Engineer: What is the starting design, and how does it sit?

Analyst: It is an antibody Fv against a sporulation protein from Oscillospiraceae, possibly a single domain of it. Structures and outcomes here are computed, so a predicted interface, with no assay behind it, decides each verdict.

Engineer: Here are the sequences, numbered sequentially along each chain.

Target: MKEKQKETKRRSPFLSSLNAPCIELSGNRELLIEGSKGVLEYSTDSVRINTGGMIVNVSGRELNLRCISDSALIIDGFIMSLSFTV

Starting design: VH: QVQLQQPGAELVKPGASVKLSCKASGYTFTKSQMHWVKQRPGRGLEWIGRIDPKKGDTKYNEKFKSKATLTVDKPSSTAYMQLSSLTSEDSAVYYCARYQFRGDVLENYWGQGTTLTVSS VL: QAVVTQESALTTSPGETVTLTCRSSTGAVADGYTANWVQEKPDHLFTGLIGGTNKRIPGVPARFSGSLIGDKAALTITGAQTEDEAIYFCALLTNLVLVFGGGTKLTVL

Backbone model:
């Protein structure tokens, strides 16, 4: 039986002091964003998330957006590109 | 304030087509998806489809693919749903509904519905 | 295509807490869906209550809350009032597609 290890490692103290968002990409299927300040755009081929200091731009197909906490989002689907606008 | 204005009623004959309208105001029309929903008495809600007003892209419930056609007119901020080959099974109340994230809240706003009566 | 299931009817009394549930035939609601809740009152008046699973839409009374309970989405009314008598629909959003539950008729006596 495969056991999924769920362990969130703490970012370095330096990065945490910059209030930077944390993003985690699992393959090309799932993107976790911690530090979201709001959804700017959501369609099945494009998602744009404000994180304060930058915008996270996700392009793909069959994109689905889920809110999992006050500032954490999951984007799943077929992620084809990931870019950042500062 | 978001408003979705729909005609209150439409009376049509079997076999005809009808084009139902949904005029939007109080938000940027091209920044959110417009959904269409069918309600018959005692049967709950059926999702018909949605349209992205910016691109014109559509997605339909399989049950409605040959029945409904969704379009928009950007200058008038109006969404349309054409229903073809009408039968008595198409008599229902039809709603447009706007779904949009505002921050992390998925807000939804509904029109008051158009009562479509298909009668000979 | 998923089938979304809700209780067909529930009865409560003023001041009591009642929880409505929403289940997907495809598995846990959290595995792919964003749940939202809509209230229908007479004359086809639809009001969004909860969007983003647990996020109350602005203007909605604080007695309404959304959550996940096991594999289901839930709407809880804490301290039900007579005006809460209505039909409540769960709508599950995935890839900008909505799947509605059958609705729960809530009676407040």
């Amino acid at each position: 039986m495969k056991e999924k290890q769920k362990e969130t490692k703490r970012r370095s103290p330096f990065l945490s002091s910059l209030n930077a968002p944390c993003i985690e990409l699992s393959g090309n299927r799932e993107l976790l964003i911690e530090g979201s300040k709001g959804v700017l755009e959501y369609s099945t081929d494009s998602v744009r998330i404000n994180t304060g200091g930058m915008i996270v731009n996700v392009s793909g197909r069959e994109l689905n957006l889920r809110c999992i906490s006050d500032s954490a989002l999951i984007i799943d689907g077929f992620i084809m590109s990931l870019s950042f606008t500062v | 304030q978001v408003q979705l204005q729909q005609p209150g009623a439409e009376l049509v004959k079997p076999g005809a087509s009808v084009k139902l309208s949904c005029k939007a105001s109080g938000y940027t029309f091209t920044k959110s998806q417009m959904h269409w929903v069918k309600q018959r008495p005692g049967r709950g809600l059926e999702w018909i489809g949605r349209i992205d007003p910016k691109k014109g892209d559509t997605k339909y419930n399989e049950k409605f693919k040959s029945k409904a056609t969704l379009t928009v007119d950007k200058p008038s901020s109006t969404a349309y749903m054409q229903l073809s080959s009408l039968t008595s099974e198409d008599s229902a109340v039809y709603y447009c509904a706007r779904y949009q994230f505002r921050g992390d809240v998925l807000e939804n706003y509904w029109g008051q519905g158009t009562t479509l009566t298909v009668s000979s | 295509q998923a089938v979304v299931t809700q209780e067909s009817a529930l009865t409560t009394s003023p001041g009591e807490t009642v929880t409505l549930t929403c289940r997907s035939s495809t598995g846990a609601v959290a595995d792919g869906y964003t749940a939202n809740w809509v209230q229908e009152k007479p004359d086809h008046l639809f009001t969004g209550l909860i969007g983003g699973t647990n996020k109350r839409i602005p203007g909605v009374p604080a007695r309404f809350s959304g959550s996940l309970i096991g594999d289901k989405a839930a709407l809880t009314i804490t301290g039900a009032q007579t005006e809460d008598e209505a039909i409540y629909f769960c709508a599950l959003l995935t890839n900008l597609v909505l799947v509605f539950g059958g609705g729960t008729k809530l009676t407040v006596l």

Analyst: In CDR-H3, VH F101 rests against target strand residues V39, Y42, L65 and C67, while VH G103 pairs backbones with V39. VL A30, G32, T34 and N95 hydrogen-bond along target N64 to R66, and VL L96 lies against Y42 and S43. Salt bridges join VH K55 to target D45 and VL K55 to target D70.

Engineer: The first step is VL T53->F, in CDR-L2. How does it do?

Analyst: It scores above the start and becomes the current lead. The threonine has no consistent partner, whereas the phenylalanine reaches target C67, probably covering nonpolar surface the shorter side chain misses.

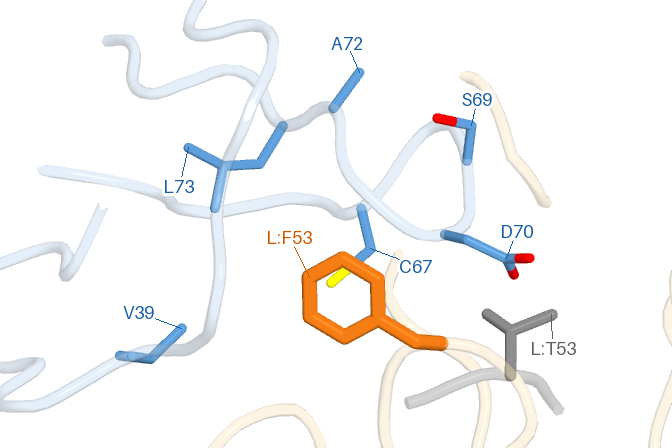
VL T53->F near target V39, C67 and L73, with the old binder overlaid on the new pose, the old side chain gray, the new one orange and target residues blue. Throughout, dashed lines are the polar contacts of just the one model drawn; the text follows the consensus of the predictions, so the two can differ.

Engineer: What about VH K55->R, in CDR-H2?

Analyst: That scores far below the current lead. Lysine forms a salt bridge with target D45, but the arginine variant cannot be placed reliably. The charge is unchanged, so the broader guanidinium group may fit less well.

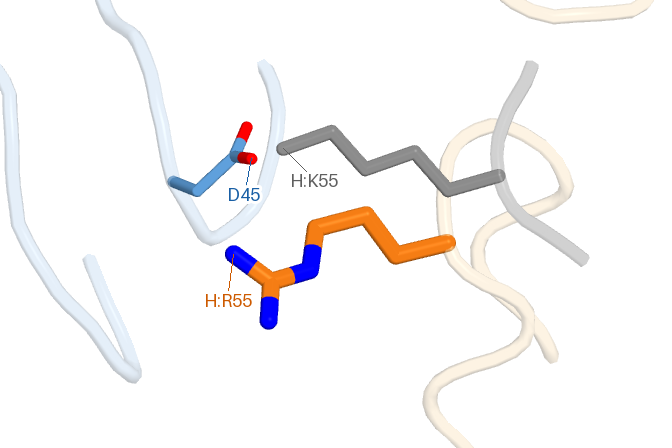
VH K55->R beside target D45.

Engineer: And VL L96->Q, in CDR-L3?

Analyst: It falls below the current lead. Leucine lies against target Y42 and S43, and with glutamine the pose is uncertain. A polar amide may be a poorer neighbor for the tyrosine ring.

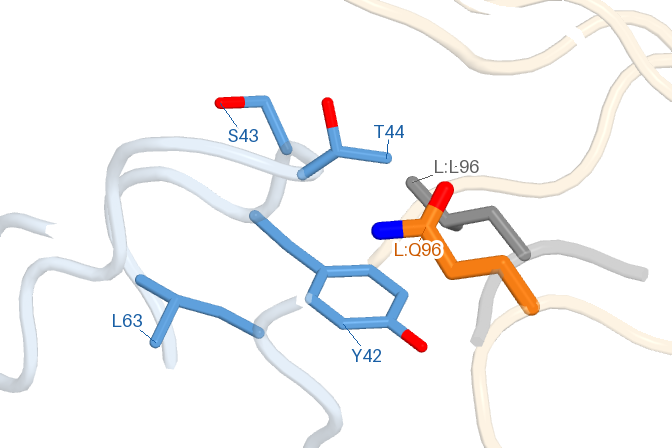
VL L96->Q near target Y42, S43 and T44.

Engineer: How does VH F101->P fare, in CDR-H3?

Analyst: Far below the current lead, with no dependable pose. Phenylalanine spans target V39, Y42, L65 and C67. Proline lacks that reach and restricts the backbone, either of which could hurt.

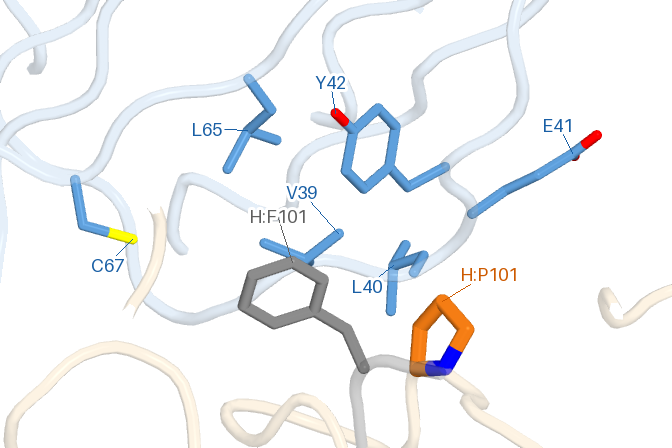
VH F101->P near target V39, Y42, L65 and C67.

Engineer: Next is VL T34->R, in CDR-L1.

Analyst: This mutation scores far below the current lead. Threonine hydrogen-bonds to the backbone of target L65, while the variant has no trustworthy placement. A long, positive side chain may be awkward near target R66.

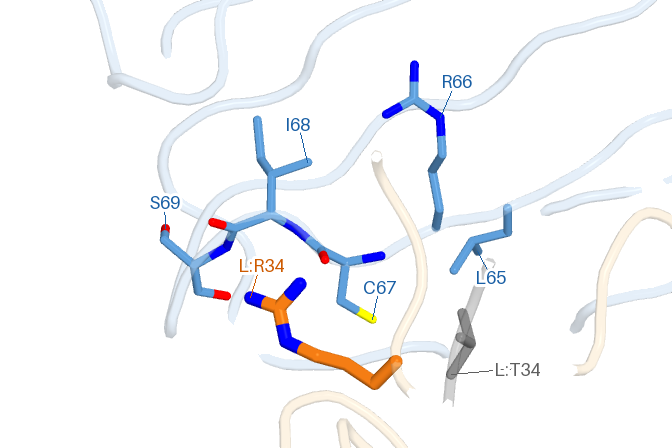
VL T34->R near target L65, R66 and C67, with the variant overlaid on the earlier pose.

Engineer: What happens with VL F53->I and VL L96->H together?

Analyst: The pair scores below the current lead. Beforehand, F53 touches target C67 and L96 touches Y42 and S43; afterward, the pose is too uncertain to read. Either the smaller side chain at 53 or the more polar one at 96 could be responsible.

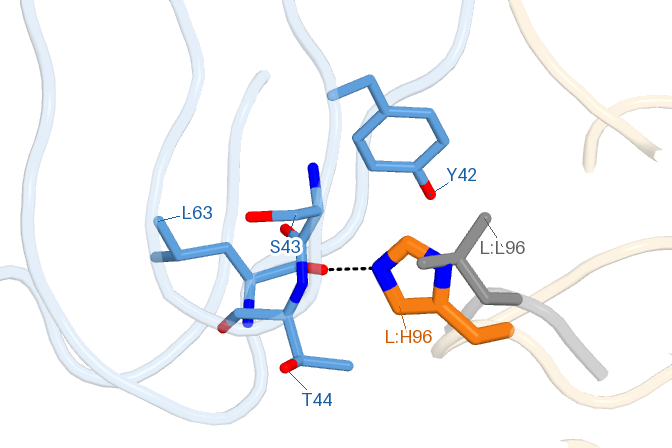
VL L96->H near target Y42, S43 and T44.

Engineer: And VH D104->H, in CDR-H3?

Analyst: It scores above the current lead and takes its place. Aspartate only grazes target G38 and V39. Histidine settles against S36, K37, G38 and C67, hydrogen-bonding to S36 and the backbone of D70. A ring that can also hydrogen-bond plausibly suits this mixed surface.

The pose shifts too, which may contribute. VH Q33 meets target Y42 and VH D52 hydrogen-bonds to T44, while VL T34 loses its bond to L65 and VL L96 leaves S43.

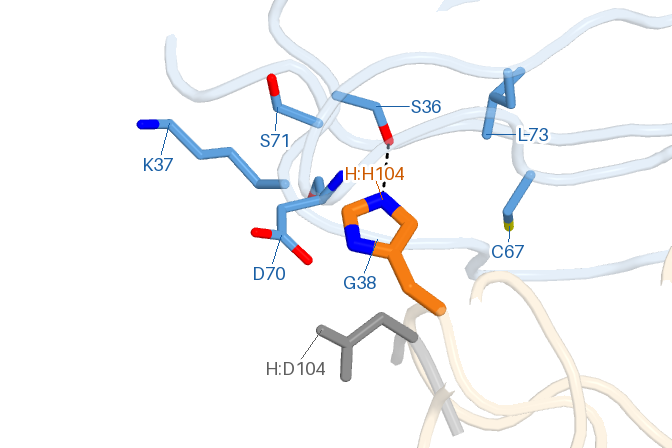
VH D104->H near target S36, K37, G38, C67 and D70.

Engineer: With VL F53 and VH H104 carried forward, what does VL T34->F do?

Analyst: It lands below the current lead. Threonine now just brushes target R66 and C67, and phenylalanine presses against both, plus L65. However, VH K54 loses contact with target D45, and VL F53 with S69. In this setting, making room for the ring seems to cost more than it brings.

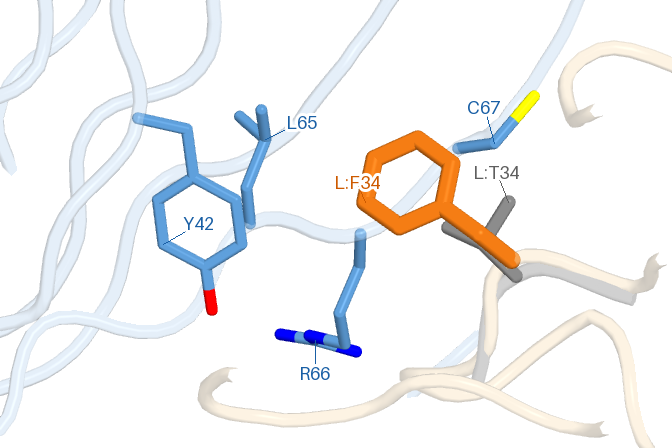
VL T34->F near target L65, R66 and C67, with the old binder overlaid on the new pose.

Engineer: How about VH K31->H, in CDR-H1, with VH K55->R?

Analyst: Together they score below the current lead. Position 31 stays peripheral, skimming target Y42 before and both E41 and Y42 after. Arginine keeps the salt bridge to target D45 but loses lysine's close packing. That echoes the earlier arginine result, though this step cannot divide the blame.

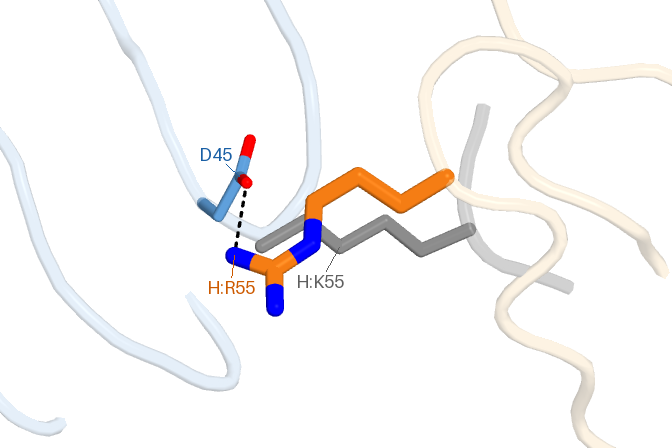
VH K55->R beside target D45.

Engineer: And VL L96->F?

Analyst: It scores about level with the current lead, which stays. In this pose leucine lies against target E62 and N64, with a backbone hydrogen bond to N64. Phenylalanine sits against Y42, S43 and T44 instead. VH Q100 gains a bond to the Y42 backbone, but VH Q33 leaves Y42 and VH D52 loses contacts with T44. It looks like an even trade.

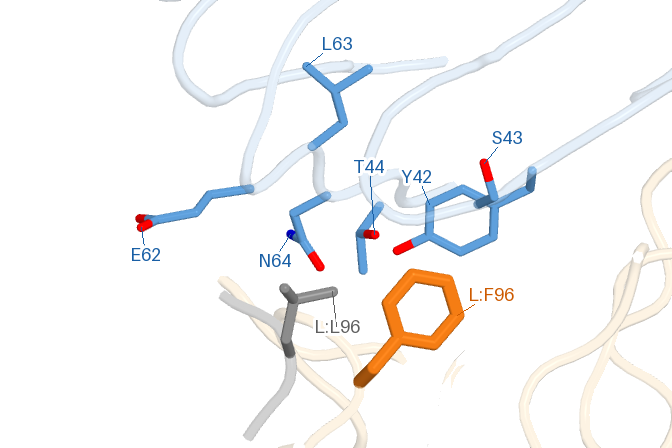
VL L96->F near target Y42, T44, E62 and N64.

Engineer: What comes of VH H104->G with VL F53->T?

Analyst: The result is far below the current lead, without a credible pose. Gone are the histidine that reaches target S36 to G38, C67 and D70, and the phenylalanine lying along C67, I68 and S69. Each helped on arrival, but their shares of this loss are unknown.

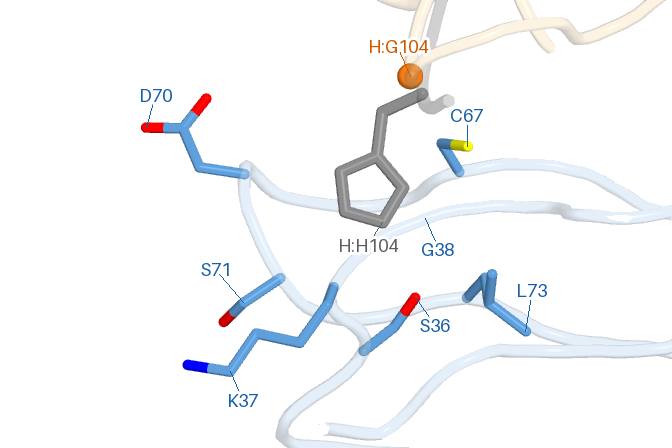
VH H104->G near target S36, K37, G38 and D70, with the variant overlaid on the earlier pose.

Engineer: What about VH G103->L, in CDR-H3?

Analyst: It roughly ties the current lead and is not kept. Glycine's backbone bond to target V39 disappears, and leucine only skims K37 and G38. VH Q33 and D52 lose contacts with target Y42 and T44, and VH D57 approaches the like-charged D45. New contacts from VH H104 to target D70 and VL A30 to R66 may compensate.

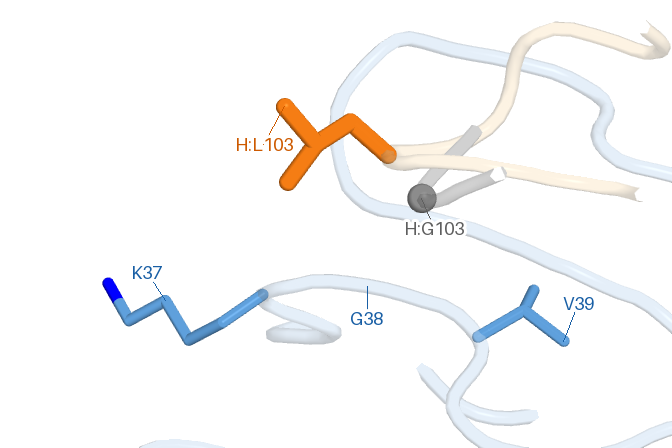
VH G103->L near target K37, G38 and V39.

Engineer: And VH F101->G?

Analyst: That drops far below the current lead. The ring covering target V39, Y42 and L65 is removed, and the pose becomes unreliable. With proline also faring badly, a large hydrophobic side chain appears important here.

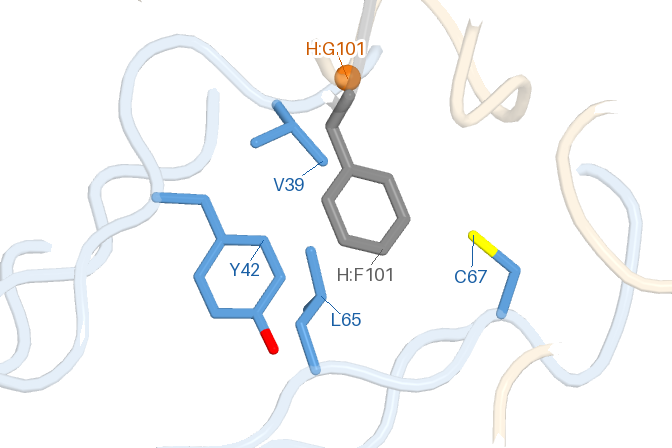
VH F101->G near target V39, Y42 and L65.

Engineer: How do VH Q33->P, in CDR-H1, and VH R50->T, in CDR-H2, do together?

Analyst: They score far below the current lead. Glutamine rests against target Y42, which proline hardly reaches, and threonine loses arginine's faint contact with T44. Those small changes do not explain so large a drop. Altered loop shape might, but neither mutation is isolated.

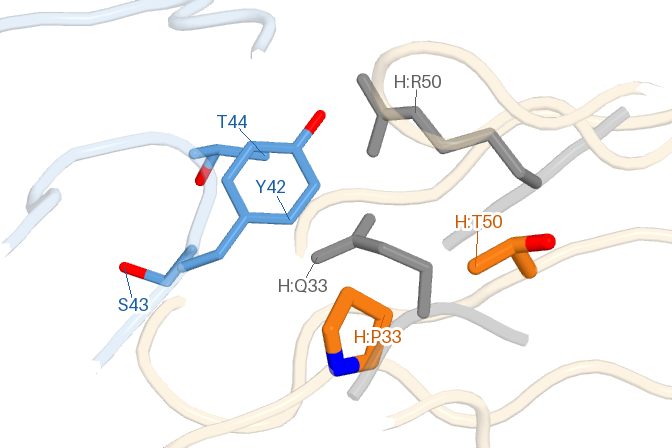
VH Q33->P and VH R50->T near target Y42, S43 and T44.

Engineer: What about VL T34->F with VL N95->G, in CDR-L3?

Analyst: This pair scores above the current lead and replaces it. Both old residues make only glancing contacts, T34 with target R66 and C67, and N95 with N64 and D76. Now F34 covers L65, R66, C67 and L73, while the G95 backbone hydrogen-bonds to Y42, N64 and the backbone of L65.

VL G32 also pairs backbones with target C67, VL T94 bonds to N64 and VH K54 to S43, although VH H104 lets go of S36 and C67. Since F34 alone scores below the same lead, glycine makes the difference in its presence, perhaps by letting the loop approach more closely. Glycine alone is untested.

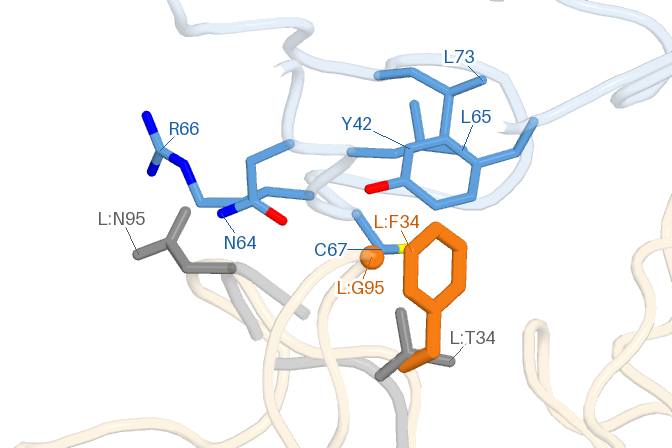
VL T34->F and VL N95->G near target Y42, N64, L65 and C67, with the old binder overlaid on the new pose.

Engineer: With those carried forward, how does VH K55->R do?

Analyst: It comes in below the current lead. Arginine again retains the salt bridge to target D45 without lysine's packing. VH H104 regains target S36 and VL F53 regains S69, but VH Q33 leaves Y42 and VH D52 loses its bonds to T44. Shape, as well as charge, seems to matter here.

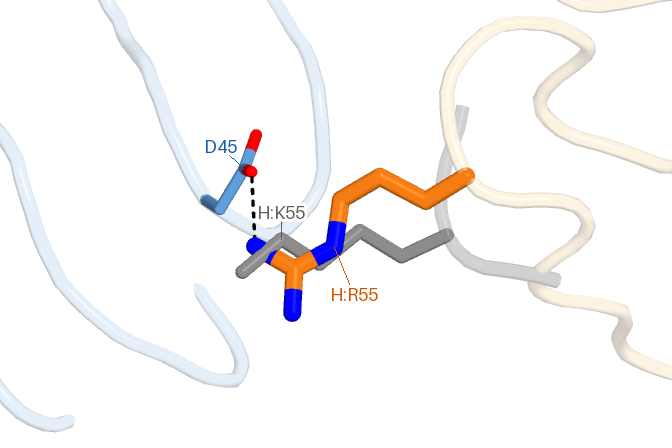
VH K55->R beside target D45.

Engineer: Which design is best overall?

Analyst: The one carrying VH D104->H with VL T34->F, T53->F and N95->G. It scores far above the start, with moderate confidence in its predicted interface.

Its sequence: VH: QVQLQQPGAELVKPGASVKLSCKASGYTFTKSQMHWVKQRPGRGLEWIGRIDPKKGDTKYNEKFKSKATLTVDKPSSTAYMQLSSLTSEDSAVYYCARYQFRGHVLENYWGQGTTLTVSS VL: QAVVTQESALTTSPGETVTLTCRSSTGAVADGYFANWVQEKPDHLFTGLIGGFNKRIPGVPARFSGSLIGDKAALTITGAQTEDEAIYFCALLTGLVLVFGGGTKLTVL

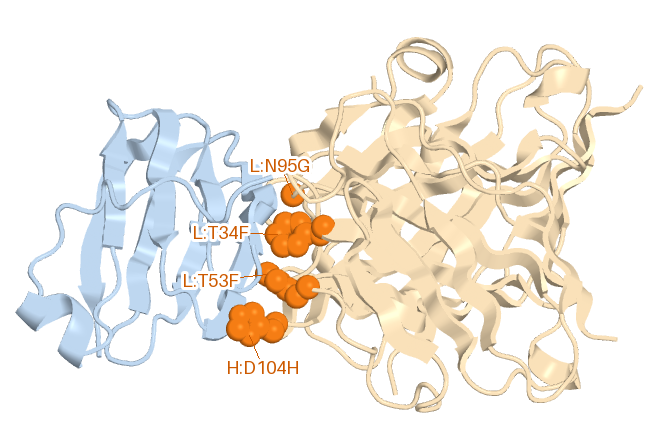
The whole final complex, with the target pale blue, the binder pale orange and side chains that differ from the start as orange spheres.

Engineer: So what does this target want from a binder?

Analyst: The predictions favor aromatic cover for its strands: VH F101 over target V39, Y42 and L65, and VL F53 near C67 and L73. VL F34 adds to that cover when paired with G95, whose backbone bonds along target N64 and L65. Histidine is favored over aspartate at VH 104, beside target K37 and G38. The target's T44 and D45 loop takes polar partners, with VH D52 and D57 bonding to T44, and lysines at VH 54 and 55 pairing with D45.

VL 96 accepts leucine or phenylalanine, and VH 103 tolerates leucine without gain. The predictions disfavor glycine or proline at VH 101, arginine at VH 55 or VL 34, glutamine at VL 96, the combination of VH P33 and T50, and removing the rings at VH 104 and VL 53 together.